Shaping a nanobody against SecB

A phenylalanine on a helix of the target lies against several side chains of the starting nanobody at once, with more hydrophobic surface and some charged residues nearby. The target is the preprotein translocase subunit SecB from Bacillaceae. Every structure and binding effect here is computed, and none is measured.

Target sequence: MSDIKSVLKFNDFLVEETIFKRNYVEAGDFDLEFDFNASAMLSETEDKAKLELTCILFDEDFNDGKAPFYMKTTIVGHFECENVSIQEFEFNAMAILLPYIRAFITSFTSQSGIPPVILPPINVFNYFKRENNNQN

Starting nanobody: QVQLQESGGGLVEAGGSLRLSCLGSGLISDFVIVGWFRQAPGKEREFVASISWDGKSTNYADSVKGRFTISRDNAKNTVYLQMSSLKPEDTAVYYCAGIYLDGDIVWGQGTQVTVSS

Folding the sequences together gives this model.
């Protein structure tokens, strides 16, 4: 007889911040650089929690002029939980929030005049400018 | 569907060292985070360590900080847990787990670590 003890209830999330900057670089292939960072907090009674999840695209390469754009997005998820450590909460909450931040990034980039970013990418991001196709 | 397989467990004396390996049947680089958990008899499973996509961000349970090191080698499809200064309290079944960007979690079958006093 097996019991399921842990309960983690996802309530909602919001987009806390998004920063997007463009470079003017030639069309080509770029190795997509991305990082995730998470910060977890439990309430004093440890029955409520939040996770701040940040994704950064091209953090290093943008400043070197080697990337077509920079993007940093932070979302915050709100949860109810029972009998979890903060580290275990962070791991499981990240699994819940990842599809949401992934979908937000794809939607935002698709509307921003660059090819949409779909994480995880094939290792290479193909950047091209959206221009009139007069000669191709 | 990546499957995870742990290895490297065994019996070791207190103060000793072991290195656990977590080998993926597919591209382990598809995981955003890979972590190690452990479960001692009669206790709840607990977090041990985790490592990010690029290997630069790590997280450790307080009970293992300074003694355990997590690393990943995407070319070998493997995540490692280097365990040193082992204590009897570290005795447990150790599981690796990976999180895909779609939120799916894949668990290994576990490997036994026993630390004798």
């Amino acid at each position: 007889m097996s019991d399921i003890k842990s309960v983690l209830k996802f309530n909602d999330f919001l987009v806390e911040e998004t920063i997007f900057k463009r470079n003017y670089v030639e069309a080509g292939d770029f190795d997509l650089e991305f990082d995730f960072n998470a910060s977890a907090m439990l309430s004093e009674t440890e029955d409520k929690a939040k996770l701040e999840l940040t994704c950064i695209l091209f953090d290093e390469d943008f400043n070197d002029g080697k990337a077509p754009f920079y993007m940093k997005t932070t979302i915050v998820g709100h949860f109810e939980c029972e009998n979890v450590s903060i580290q275990e909460f962070e791991f499981n909450a990240m699994a819940i929030l990842l599809p949401y931040i992934r979908a937000f990034i794809t939607s935002f980039t698709s509307q921003s005049g660059i090819p949409p970013v779909i994480l995880p990418p094939i290792n290479v991001f193909n950047y091209f400018k959206r221009e009139n196709n007069n000669q191709n | 569907q990546v499957q995870l397989q742990e290895s490297g467990g065994g019996l070791v004396e207190a103060g000793g060292s072991l290195r656990l390996s977590c080998l993926g049947s597919g591209l382990i680089s598809d995981f955003v985070i890979v972590g190690w958990f452990r479960q001692a008899p009669g206790k709840e499973r607990e977090f041990v360590a985790s490592i990010s996509w690029d290997g630069k961000s790590t997280n450790y349970a307080d009970s293992v900080k300074g003694r355990f090191t997590i690393s990943r080698d995407n070319a070998k499809n493997t995540v490692y847990l280097q365990m040193s200064s082992l204590k009897p309290e570290d005795t447990a079944v150790y599981y690796c787990a990976g999180i895909y960007l779609d939120g799916d979690i894949v668990w290994g079958q576990g490997t036994q670590v026993t630390v004798s006093s």

That phenylalanine is SecB Phe91. Numbering runs sequentially along each chain, without an antibody scheme. Substitutions are always in the nanobody, and the residues they contact are SecB's. Each variant is built on and compared with the template, the best design so far.

What do Val32Met in CDR1 and Ala97Trp in CDR3 do together? The valine rests on Phe36 and Leu98, the alanine on Phe91.

Result: The pair is expected to reduce affinity, and no reliable pose emerges. Either larger side chain may crowd the interface.

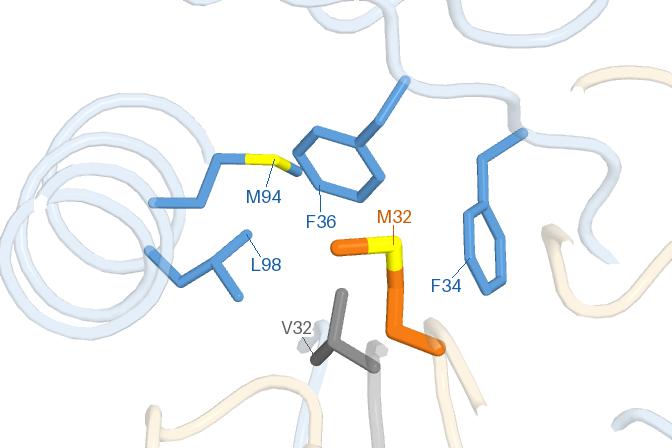
Val32Met near SecB Phe36 and Leu98, with the old side chain gray, the new one orange and target residues blue. These views use one predicted model apiece and draw its polar contacts as dashes; the text follows the consensus of the predictions, so the two can differ.

How does CDR3 respond to Leu101Arg with Asp102Ser? The leucine lies against Phe36, Arg102 and Leu119, while the aspartate grazes Pro99.

Result: This is computed to be unfavorable, with an uncertain pose. Arginine would bring positive charge to a largely hydrophobic patch beside SecB's own Arg102, a plausible cause.

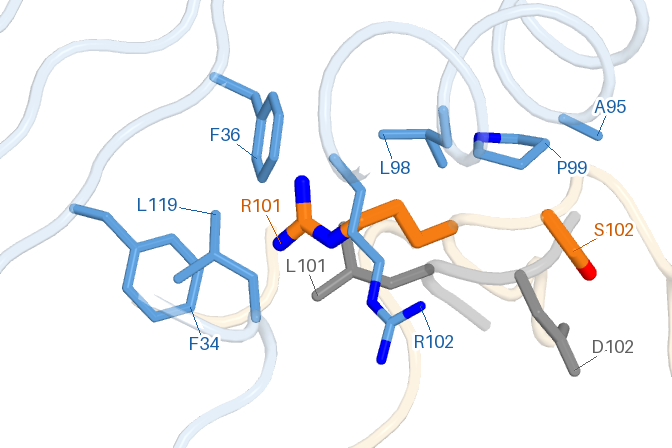
Leu101Arg and Asp102Ser, overlaid on the template's pose, near SecB Phe36, Pro99, Arg102 and Leu119.

What about Tyr100Leu with Leu101Gln? The tyrosine only brushes Leu98, and the leucine sits in the patch just described.

Result: The change is expected to hurt, and the binding geometry is unresolved. Glutamine may be too polar there, though the tyrosine's loss could also matter.

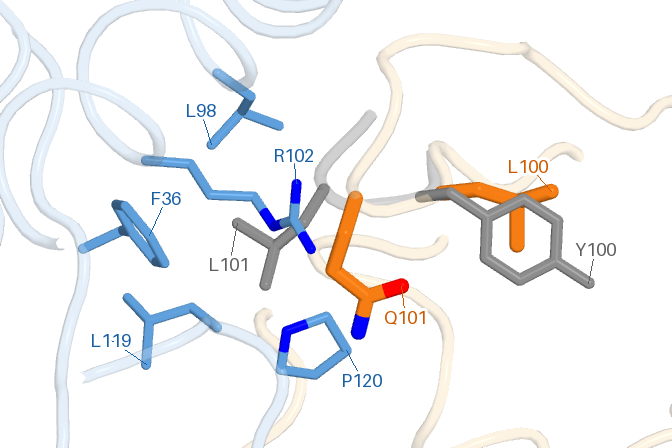
Leu101Gln and Tyr100Leu, overlaid on the template's pose, near SecB Phe36, Leu98 and Leu119.

What follows from Trp53Met in CDR2 and Gly103His in CDR3? The tryptophan leans on Phe34, and the glycine skims Ala95 and Pro99.

Result: Affinity is expected to fall sharply, with no dependable pose. Methionine offers less surface and histidine needs more room than glycine, but their effects cannot be separated.

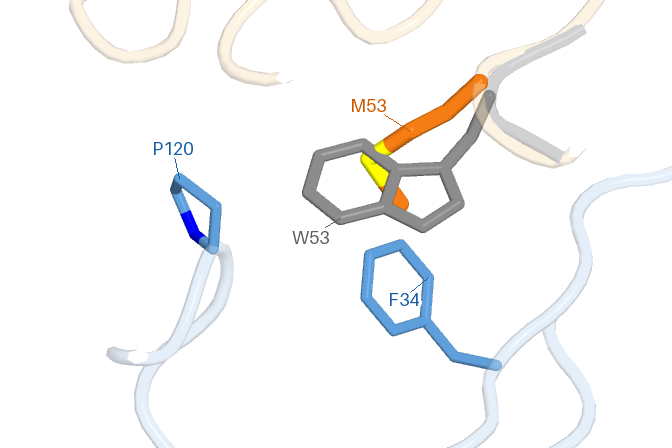
Trp53Met, overlaid on the template's pose, near SecB Phe34 and Pro120.

How do Ala97Tyr and Tyr100Val fare? The alanine meets Phe91, and the tyrosine has its light contact with Leu98.

Result: They are computed to be strongly unfavorable, and the nanobody cannot be placed reliably. A ring at position 97 may compete with Phe91 for space.

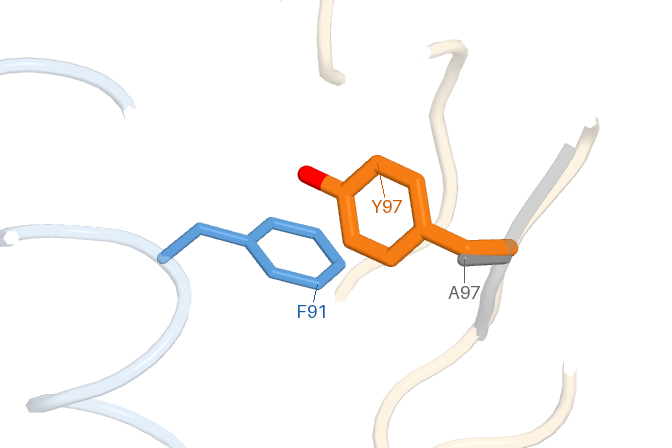
Ala97Tyr, overlaid on the template's pose, beside SecB Phe91.

What happens with Gly35Lys in CDR1 and Ile105Tyr in CDR3? The glycine just reaches Phe91, and the isoleucine covers Phe91 and Ala95.

Result: This variant is expected to hurt considerably, and its pose is doubtful. Both substitutions add bulk around Phe91, and lysine adds a charge that could be costly to bury.

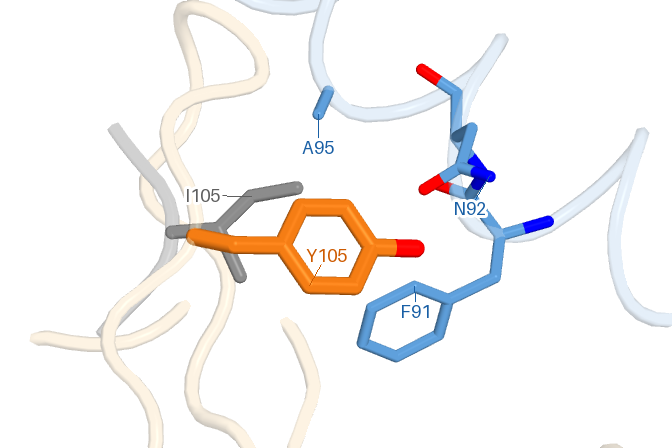
Ile105Tyr, overlaid on the template's pose, near SecB Phe91, Asn92 and Ala95.

And Tyr100Phe with Ile105Asp? The old residues lie at the edge of Leu98 and over Phe91 and Ala95, respectively.

Result: A large reduction in affinity is expected, again without a trustworthy pose. Phenylalanine removes only a hydroxyl, so a carboxylate facing nonpolar surface is the likelier, though unproven, cause.

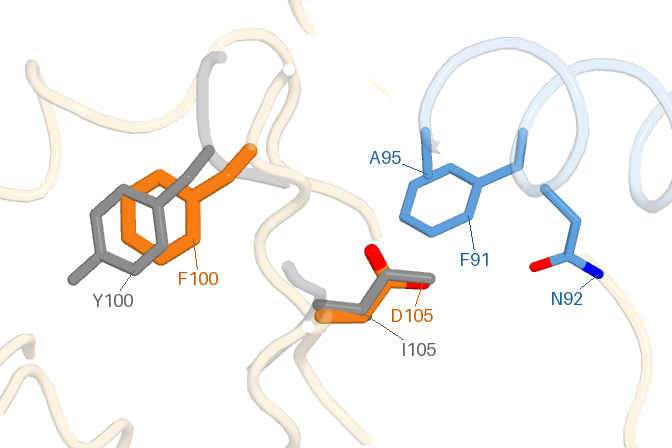
Ile105Asp and Tyr100Phe, overlaid on the template's pose, near SecB Phe91 and Ala95.

What comes of Gly103Asp with Ile105Leu? The glycine passes close to Ala95 and Pro99, next to the isoleucine's seat on Phe91 and Ala95.

Result: The combination is computed to be highly unfavorable, leaving the pose unsettled. Leucine preserves hydrophobicity, so suspicion falls on the lost glycine, although branching at position 105 may matter too.

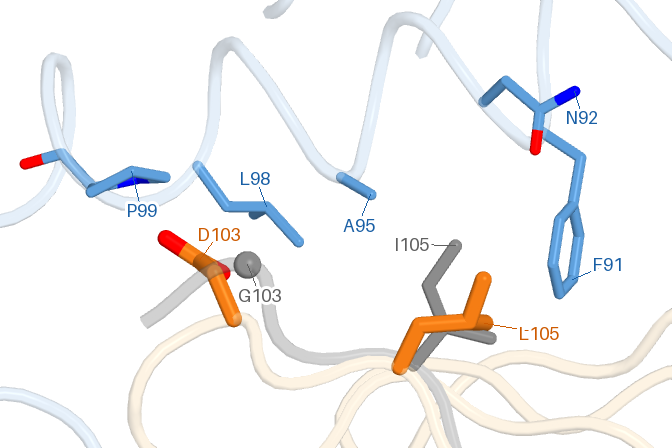
Ile105Leu and Gly103Asp, overlaid on the template's pose, near SecB Phe91, Ala95 and Pro99.

What does Val32Ile do alone? It adds one carbon to a side chain touching Phe36 and Leu98.

Result: Predicted affinity is essentially unchanged, and valine stays. The pose shifts, but isoleucine meets the same partners, suggesting that a little extra bulk is tolerated without reward.

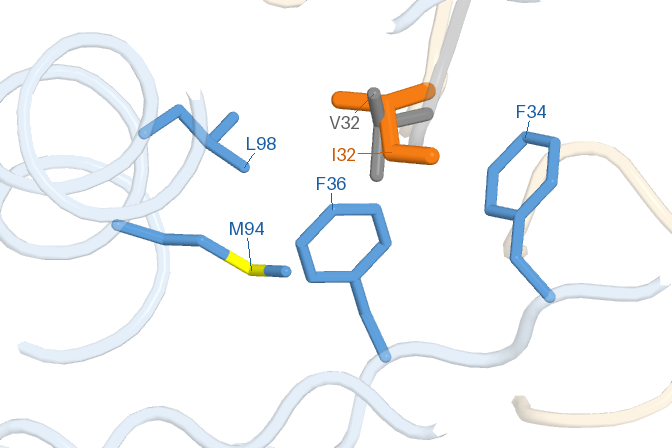
Val32Ile near SecB Phe36 and Leu98.

And Asp102Leu alone? The aspartate makes only a glancing contact with Pro99.

Result: The substitution is computed to be neutral and is not kept. Leucine packs against SecB Arg102. The aspartate seems dispensable, which points toward Leu101Arg as the trouble in the earlier pair.

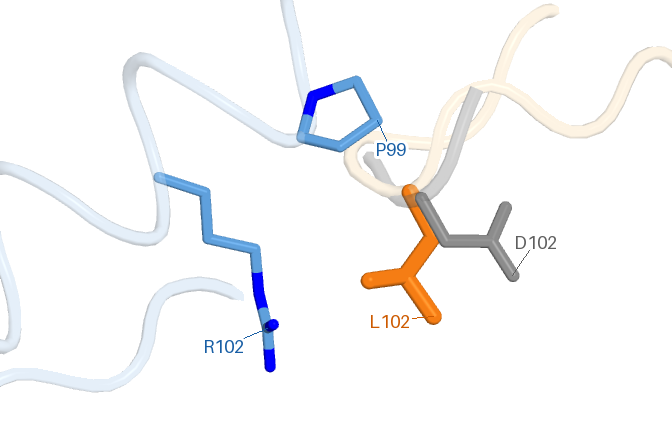
Asp102Leu near SecB Pro99 and Arg102.

What is the effect of Ala97Ile by itself? The alanine's methyl group sits against Phe91.

Result: It is expected to reduce affinity greatly, and no convincing pose is found. With the tryptophan and tyrosine variants, this isolated change suggests that position 97 has room only for a small side chain.

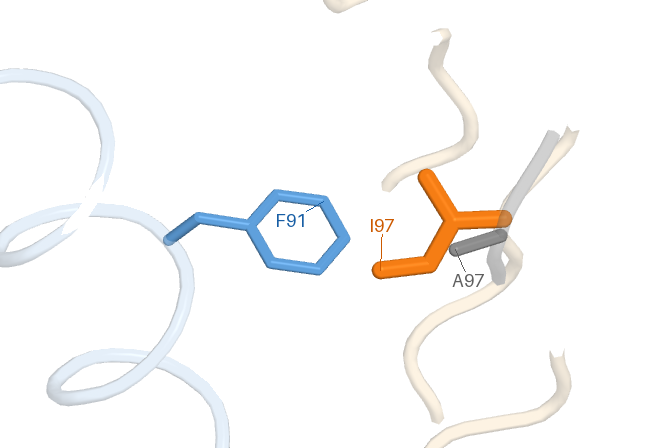
Ala97Ile, overlaid on the template's pose, beside SecB Phe91.

How does Trp53Arg play out? The tryptophan packs on Phe34, in a SecB strand.

Result: This is expected to enhance affinity, and the variant becomes the template. Arginine still lies against Phe34 and adds a hydrogen bond to its backbone, probably because it combines a long nonpolar stem with a polar tip. The pose shifts, bringing the nanobody's Ser50 onto Phe91, Asn59 onto Gln87 and Leu101 onto Phe34, while Ile105 leaves Phe91.

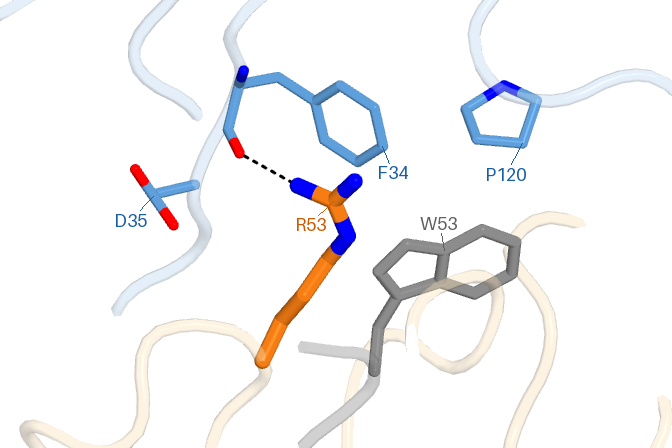
Trp53Arg near SecB Phe34 and Asp35.

What do Leu101Asp and Gly103Ala do on this template? The leucine now touches Phe34, Phe36, Leu119 and Pro120, and the glycine's backbone hydrogen-bonds to Lys5.

Result: They are expected to hurt badly, and the pose becomes uncertain. Aspartate seems ill suited to that hydrophobic patch, and even a methyl group at position 103 might disturb the loop.

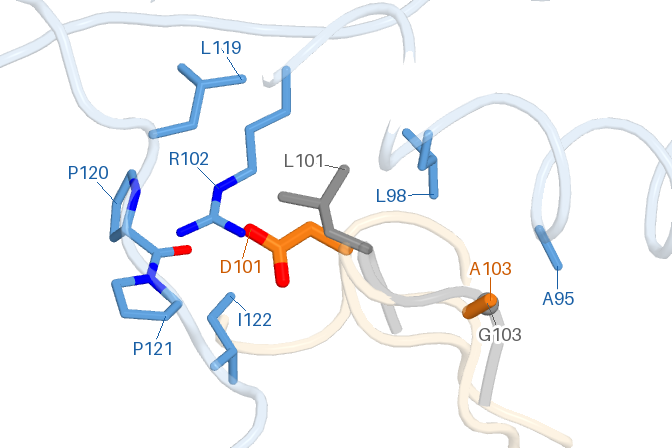
Leu101Asp and Gly103Ala near SecB Leu98, Arg102, Leu119 and Pro120.

How does CDR2 take Asp54Thr with Asn59Arg? The aspartate sits near the like-charged Asp35, while the asparagine touches Gln87 and hydrogen-bonds to Glu90.

Result: The pair is computed to be favorable, and both enter the template. Thr54 packs on Asp35 and hydrogen-bonds to it through side chain and backbone. Arg59 forms a salt bridge with Glu90 and hydrogen bonds to Asn37 and the Ala38 backbone. The nanobody's Ser52 and Arg53 gain bonds to Asp35, and Ser57 to Asn37, while Phe47 loses Glu88, Ser50 loses Phe91 and Trp107 loses Ile4. Relieved repulsion and the new charge pair may both contribute.

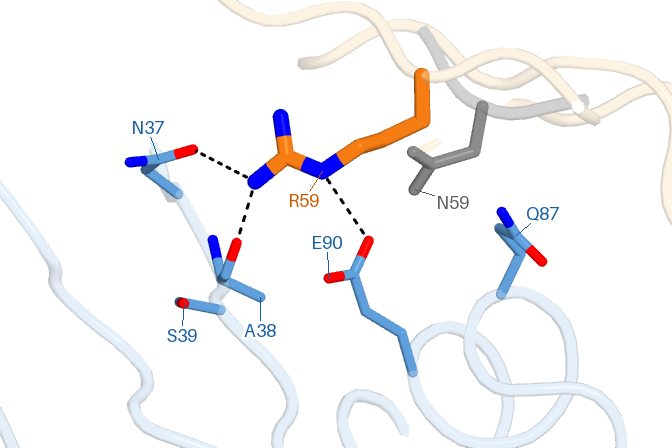
Asn59Arg near SecB Asn37, Ala38 and Glu90.

What about Thr54Asn with Leu101Met? The threonine bonds to Asp35, and the leucine contacts Phe34, Phe36, Arg102, Leu119 and Pro120.

Result: These are expected to help, and both are carried forward. Asn54 keeps packing and a hydrogen bond with Asp35, but not the backbone bond. Met101 trades Phe34 for Leu98, perhaps because its flexible chain fits the patch more closely. Elsewhere, Arg53 loses a bond to Asn123, Arg59 its bond to Asn37, and Trp107 its contact with Met1. The contacts alone do not clearly explain the gain.

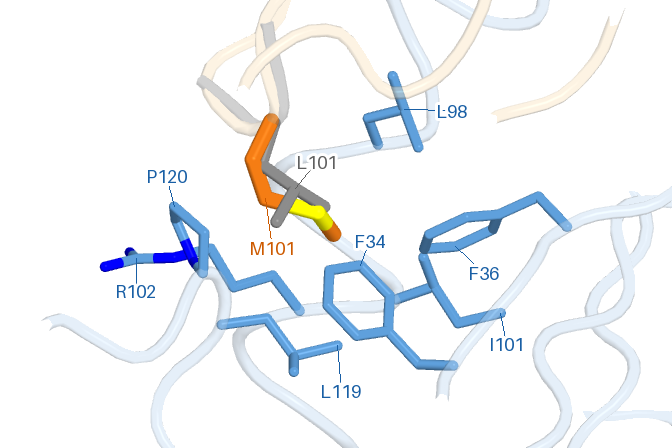
Leu101Met near SecB Phe36, Leu98, Arg102, Leu119 and Pro120.

What follows from Arg53Gln with Ile105Trp? The arginine packs on Phe34 and bonds through its backbone to Asp35, and the isoleucine again covers Phe91 and Ala95.

Result: This is expected to reduce affinity substantially, so the template stands. Gln53 keeps only the packing, while Trp105 adds Ile4 to its partners. Asn54 switches from Asp35 to the Phe34 backbone, Ser57 gains a bond to Asp35, and Lys56 loses its salt bridge with SecB Asp59. A disturbed CDR2 network or the tryptophan's bulk could be responsible.

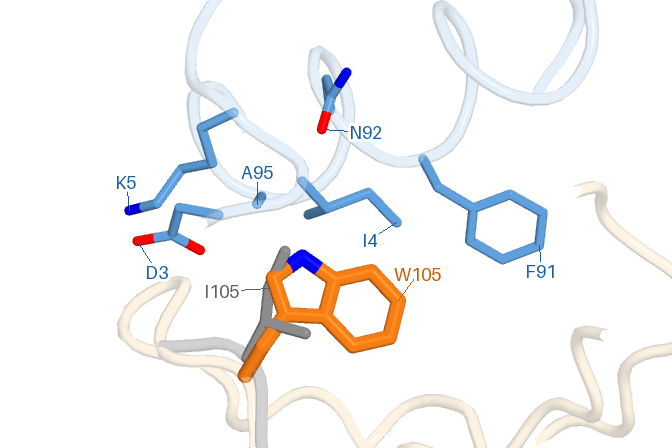
Ile105Trp near SecB Ile4, Phe91 and Ala95.

The best design overall carries Trp53Arg, Asp54Asn, Asn59Arg and Leu101Met. It is predicted to bind far better than the start, with a confidently modelled interface.

Final nanobody: QVQLQESGGGLVEAGGSLRLSCLGSGLISDFVIVGWFRQAPGKEREFVASISRNGKSTRYADSVKGRFTISRDNAKNTVYLQMSSLKPEDTAVYYCAGIYMDGDIVWGQGTQVTVSS

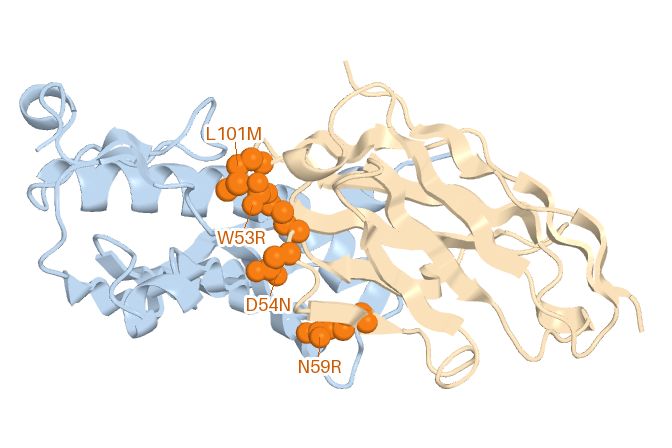
The final complex, with SecB pale blue, the nanobody pale orange and side chains that differ from the start as orange spheres.

What does SecB want from a binder? The predictions favor a close hydrophobic fit around its Phe91, supplied by the nanobody's Ile33, Phe37, Ile99, Ile105 and a small Ala97. The patch around SecB Phe36, Leu98 and Leu119 suits valine or isoleucine at position 32 and a nonpolar chain such as methionine at 101. Along the strand from SecB Phe34 to Ala38, they favor arginine at 53 and neutral hydrogen bonders at 52, 54 and 57. The nanobody's Lys56 and Arg59 supply positive partners for SecB Asp59, Glu60 and Glu90.

The clearest thing to avoid is bulk at position 97. On evidence from paired substitutions, the predictions also discourage polar or charged residues at 101, an acid at 54, and replacing Gly103 or Ile105.